Researcher: The target is a DNA-binding XRE family transcriptional regulator from Eubacteriales: MNSNQWESVMSHKLKQDVSIGGNLKRLRLKAGYTQEEVAAKLQTMGLAVSREMLSQMEQGKYSIRISVLAALRTLYKTNFEDFFAGL

The starting nanobody, numbered sequentially along its chain, is: QVQLQESGGGLVAAGGSLRLSCAASGNISSILLTGWYRQAPGKERELVASIFFFGLAYYADSVKGRFTISRDNAKNTVYLAMASLKPEDTAVYYCAAALEITGGGFGSDESYYDYWGQGTQVTVSS

The two are predicted to dock like this:
Amino acid sequence: MNSNQWESVMSHKLKQDVSIGGNLKRLRLKAGYTQEEVAAKLQTMGLAVSREMLSQMEQGKYSIRISVLAALRTLYKTNFEDFFAGL
Amino acid sequence: QVQLQESGGGLVAAGGSLRLSCAASGNISSILLTGWYRQAPGKERELVASIFFFGLAYYADSVKGRFTISRDNAKNTVYLAMASLKPEDTAVYYCAAALEITGGGFGSDESYYDYWGQGTQVTVSS
Repeated sequence: MNSNQWESVMSHKLKQDVSIGGNLKRLRLKAGYTQEEVAAKLQTMGLAVSREMLSQMEQGKYSIRISVLAALRTLYKTNFEDFFAGL
Repeated sequence: QVQLQESGGGLVAAGGSLRLSCAASGNISSILLTGWYRQAPGKERELVASIFFFGLAYYADSVKGRFTISRDNAKNTVYLAMASLKPEDTAVYYCAAALEITGGGFGSDESYYDYWGQGTQVTVSS
């Protein structure tokens, strides 16, 4: 996602929230993981993320910090920008 | 705890340029998103531009093509370079920082930002 796409989306959505939850789910499924598998892998990396927390993140109901986002980037073999695609 | 200090505001003629700085201190490694807001007299505060720690930037339509947000990680500073300034750009400009994507979301809502600077005045004369 680049600034031109943000311009189109954000000018129409500056008064509206956007969520990365759908992108999180899409990228997990593309990588071929279940939520339980991802939660287990995150926990072996020292991150206290349960399957339930991951589910809430994918629904846009749980806050996401840099450490979790970076771990998911590594696990899903993607770029940070991909979490924000279409937004 | 994060502290933000804006600088670089002032008086500038229409068509001129100005660069604002937002220096961060404290727990700076946790800053996920930095935004610039502005508030003109009698108006609500509005998001002008924002930048993620990895460089993805967003702009309001009113400033796109004229303003550029950027980061200097070595100085822990986010800049707003403003060019082709217009009298309607006159406002107090605020720097704000978010440590997380709150509830999986981000946007123009001020509640997404955890920390705020005190503001710097930009006045564009005709």

Where do they meet?

Modeller: The binder's CDR2 covers target F80, E81 and F84, while CDR3 pairs with the backbone of target V18, I20, Y62 and I64. All structures and outcomes here are predictions, with no measurements behind them.

Researcher: What does I31→L + D109→R do? Binder I31 grazes target I66, and D109 sits near the like-charged target D17.

Modeller: Predicted affinity decreases sharply. R109 finds no steady partner, the pose shifts, and binder L56 and I101 leave target F84. Those losses may outweigh any relief of repulsion.

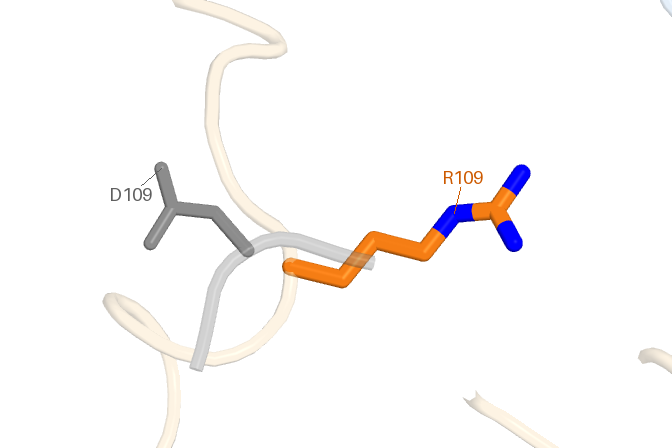
D109→R, with the old binder laid onto the new pose, the old side chain gray and the new orange; target residues, otherwise blue, are too distant to appear. Throughout, dashed lines are the polar contacts of just the one model drawn; the discussion ignores those that don't recur across predictions.

Researcher: And T102→V, where threonine brushes target S63?

Modeller: It ranks about the same and is not kept. Valine also brushes S63, suggesting the hydroxyl matters little.

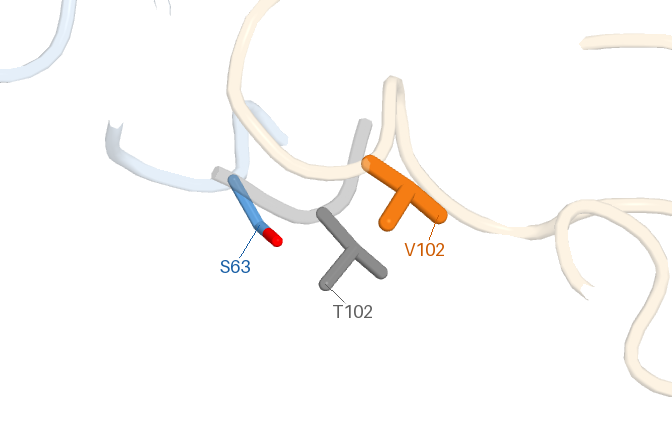
T102→V beside target S63.

Researcher: What about Y59→H + T102→S? Y59 lightly touches target W6 and E7, as T102 does S63.

Modeller: This mutant ranks worse. H59 has no steady contact, and binder Y112 loses its hydrogen bond to target D17, perhaps because the pose shifts.

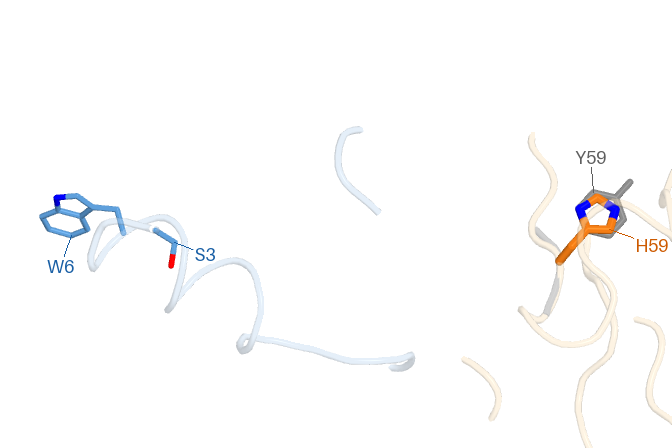
Y59→H with target S3 and W6.

Researcher: F54→N + L56→M? Both original residues rest on target F84, and F54 also meets F80 and E81.

Modeller: It underperforms badly in silico, with no reliable pose. Polar asparagine probably suits this largely hydrophobic patch poorly, though methionine may contribute.

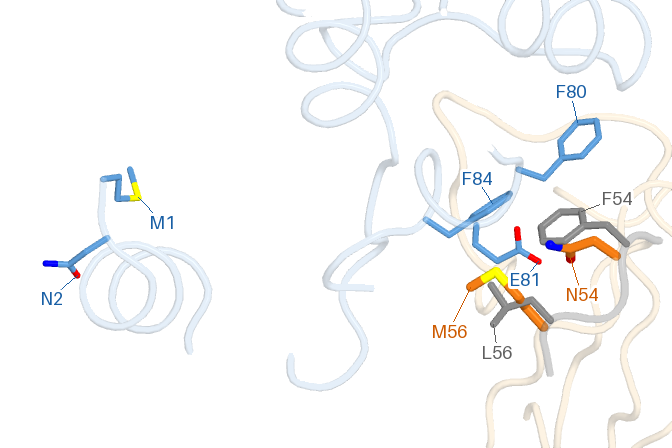
F54→N + L56→M with target F80, E81 and F84.

Researcher: Y58→F + E100→D? Y58 lies against target W6 and L87, and E100 against S63 and R65.

Modeller: Predicted affinity decreases. F58 only grazes L87, and D100 keeps just R65. Either the missing hydroxyl or the shorter acid could be responsible.

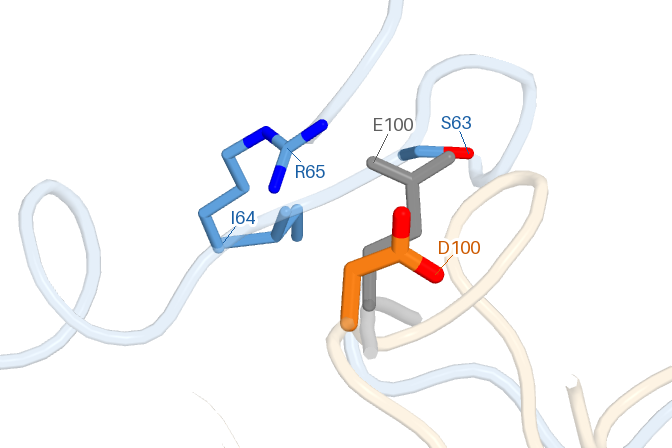
E100→D with target S63, I64 and R65.

Researcher: G103→A + F106→Y? G103's backbone hydrogen-bonds to target S63, while F106 pairs with V18's backbone and contacts V18, F84 and L87.

Modeller: The pair ranks worse. Y106 has no stable contact, and binder G104 loses its bonds to target S19 and I20. Added bulk or polarity may displace the loop.

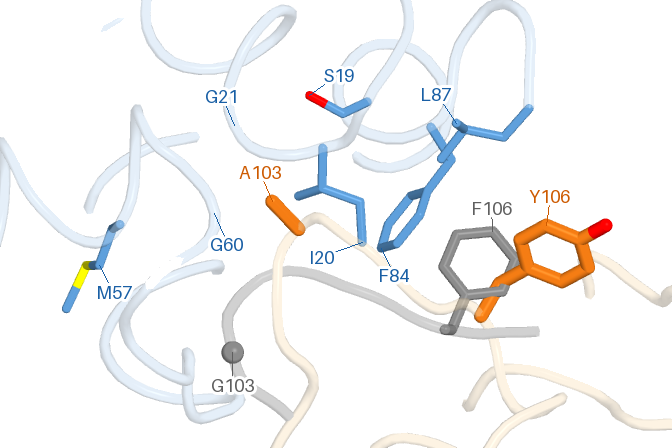
G103→A + F106→Y with target I20, G60, F84 and L87.

Researcher: S30→R + F52→L? S30 skims target I66, and F52 sits against F84.

Modeller: Predicted affinity increases, making this the best design so far. L52 retains F84, while R30 lies near the like-charged target R65. In the shifted pose, binder L32, T102 and F106 gain packing against target R65, S63 and I20 respectively, though other contacts go. A smaller residue at 52 may allow better seating, but neither mutation is isolated.

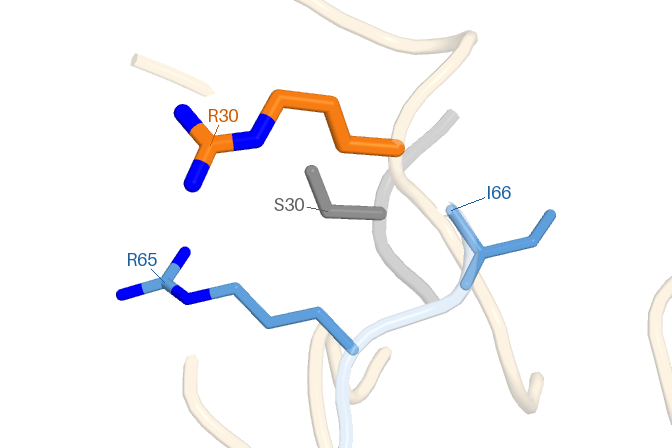
S30→R with target R65 and I66.

Researcher: On that design, what does F54→Y do to the ring covering target F80, E81 and F84?

Modeller: The mutant ranks far worse and has no dependable pose. Only a hydroxyl is added, so the patch seems intolerant of extra polarity or length.

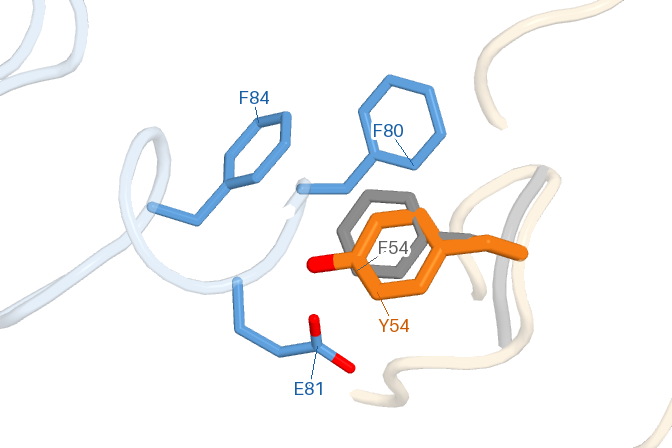
F54→Y with target F80, E81 and F84.

Researcher: I101→L? Isoleucine contacts target I20 and F84 and pairs with I64's backbone.

Modeller: It outperforms in silico and is carried forward. Leucine keeps those contacts, binder L56 returns to target F84, and G103 bonds to target S19 and S63. Moving the side-chain branch away from the backbone may improve the fit.

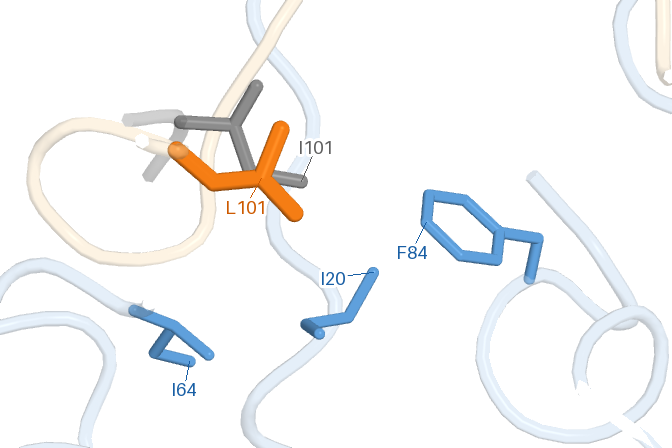
I101→L with target I20, I64 and F84, the old binder laid onto the new pose.

Researcher: Y59→H alone, where tyrosine just brushes target W6?

Modeller: Predicted affinity is essentially unchanged, and tyrosine stays. Histidine makes no steady contact, so the position looks peripheral. That casts suspicion on T102→S in the earlier pair, although the background differs.

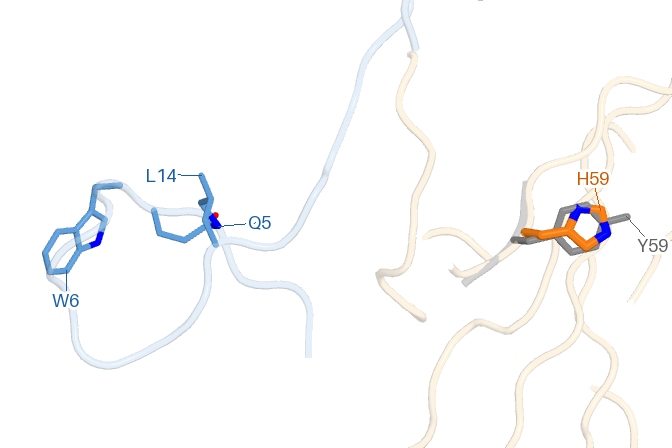
Y59→H with target Q5, W6 and L14.

Researcher: Y58→I + L101→Y? Y58 now grazes target W6, F84 and L87, and L101 sits against I20 and F84.

Modeller: This ranks far below the best design so far. Y101 keeps leucine's contacts, but I58 holds none, and binder L32 and L56 lose packing. The larger ring may push the binder aside, or losing Y58 may be costly.

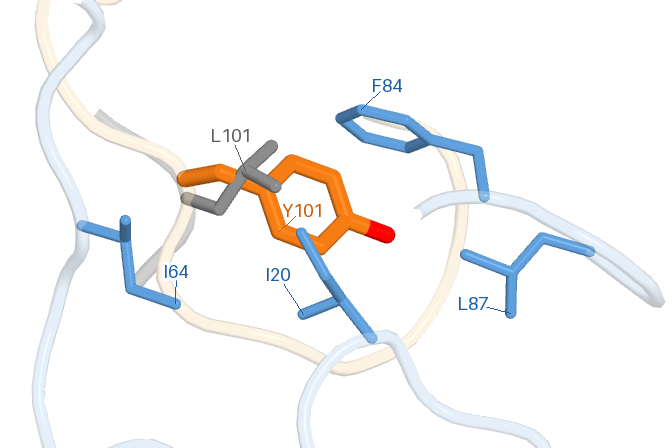
L101→Y with target I20, I64, F84 and L87.

Researcher: L52→V + G105→R? L52 contacts target F84, and G105 hardly reaches V18 and S19.

Modeller: The mutant ranks better and becomes the best design so far. V52 keeps F84, while R105 lies along V18 and S19 and hydrogen-bonds to target G60's backbone. Binder S108 also pairs with target Q16's backbone. Arginine's reach plausibly helps, though valine may share the credit.

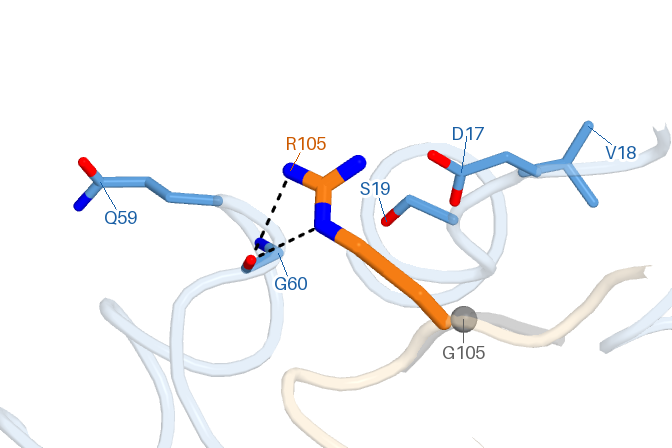
G105→R with target V18, S19 and G60.

Researcher: G103→D, where the backbone bonds to target S63?

Modeller: The ranking hardly moves, so glycine stays. Aspartate preserves the bond and adds contact with target K61, suggesting room for a side chain but little reward.

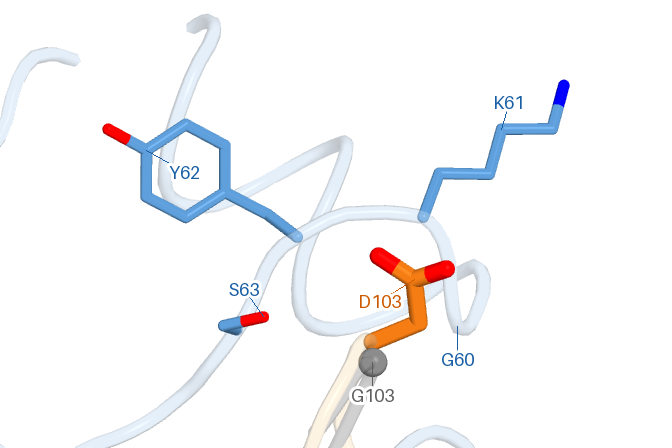
G103→D with target K61 and S63.

Researcher: L101→I, restoring isoleucine against target I20 and F84?

Modeller: There is a large decrease in predicted affinity. Local contacts persist, but binder R105 loses target V18 and G60, and Y112 loses packing against target D17. Branching at 101 may influence how the whole loop sits.

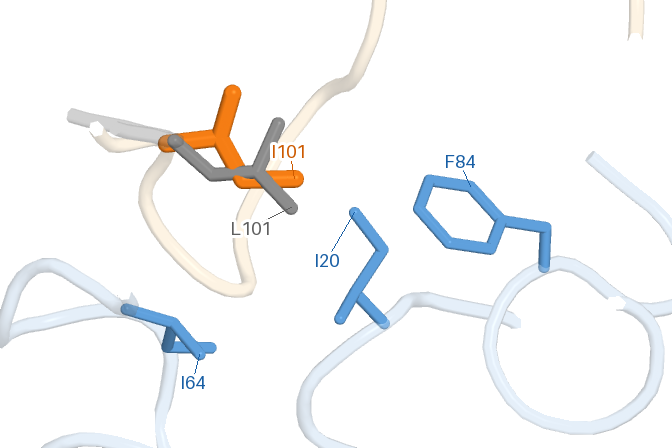
L101→I with target I20, I64 and F84.

Researcher: Y58→L, with tyrosine now resting on target L87?

Modeller: It underperforms in silico. Leucine finds no steady partner, and binder F106 loses packing against target V18. Tyrosine's longer reach probably matters.

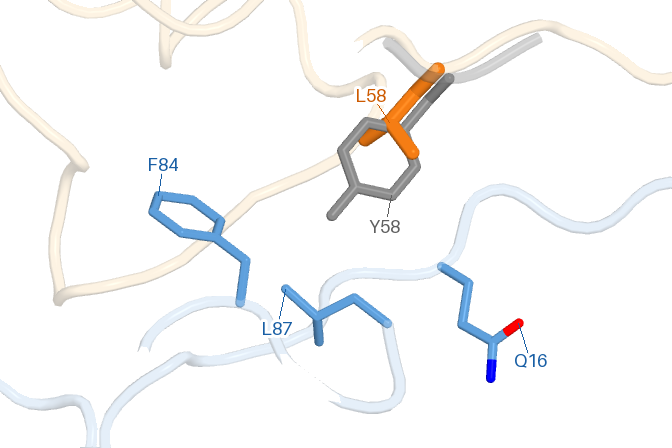
Y58→L with target Q16, F84 and L87.

Researcher: F53→T + G104→M? F53 covers target I66 and F80, and G104 pairs with the backbone of I20 and Y62.

Modeller: Predicted affinity decreases steeply, and the pose is too uncertain to read contacts from. Lost aromatic packing and crowding at the glycine are both plausible causes.

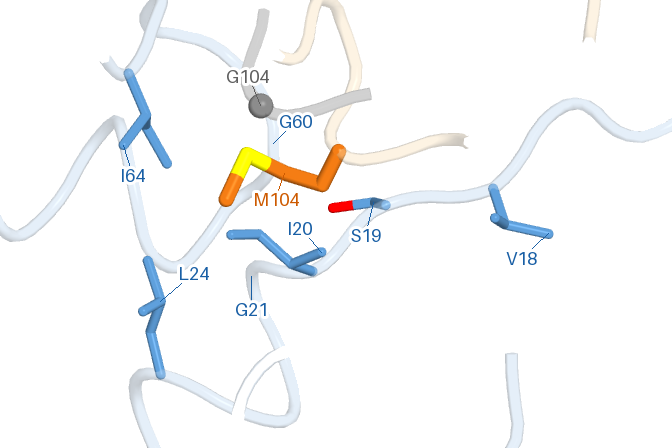
G104→M laid onto the earlier design's pose, with target S19, I20, G60 and I64.

Researcher: Y58→Q + R105→S? Y58 meets target L87, and R105 engages V18, S19 and G60.

Modeller: This mutant ranks far worse. Q58 bonds to L87's backbone, but S105 has no lasting contact, and binder G104 loses both backbone bonds. The loop probably slips, through either mutation or both.

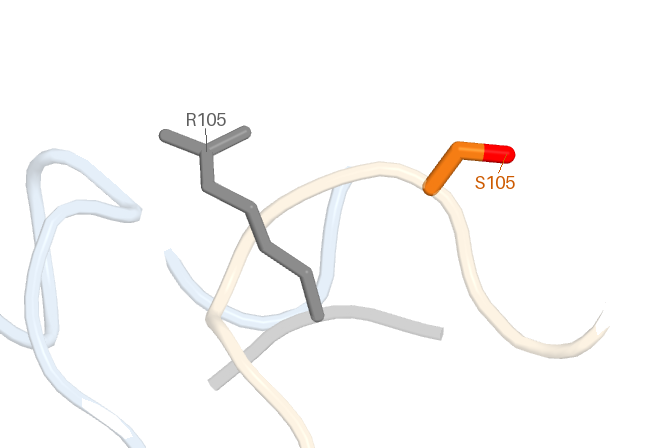
R105→S, the old binder laid onto the new pose, with no target residue near enough to draw.

Researcher: Which design is best overall?

Modeller: The one carrying S30→R + F52→V + I101→L + G105→R, which ranks far better than the start and has a confidently predicted interface: QVQLQESGGGLVAAGGSLRLSCAASGNISRILLTGWYRQAPGKERELVASIVFFGLAYYADSVKGRFTISRDNAKNTVYLAMASLKPEDTAVYYCAAALELTGGRFGSDESYYDYWGQGTQVTVSS

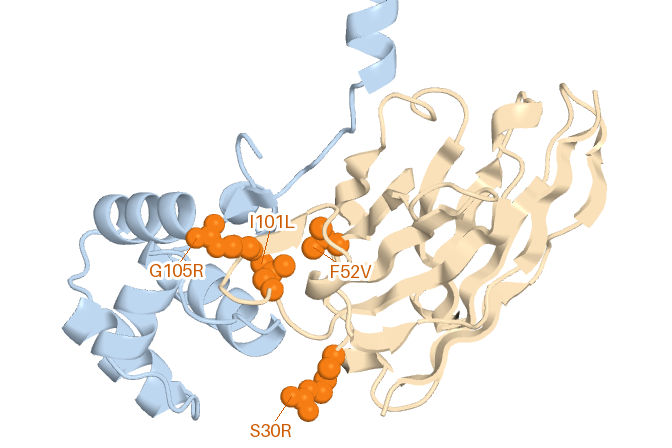
The final complex, target pale blue and binder pale orange, with side chains that differ from the start as orange spheres.

Researcher: What does this target want from a binder?

Modeller: The predictions favor hydrophobic cover for target I66, F80 and F84, supplied by binder F53, F54 and L56, with a smaller aliphatic residue sufficient at 52. They prefer tyrosine at binder 58, beside target L87.

In CDR3, they favor leucine at 101 against target I20 and F84, and backbone pairing through L101, G104 and F106, whose ring also covers target V18, F84 and L87. Arginine at 105 appears useful for reaching target G60, though the evidence for 52, 53, 56 and 104 to 106 comes only from paired mutations.

They argue against polar groups at binder 54, isoleucine or probably tyrosine at 101, and changes that pull CDR3 off the target's backbone.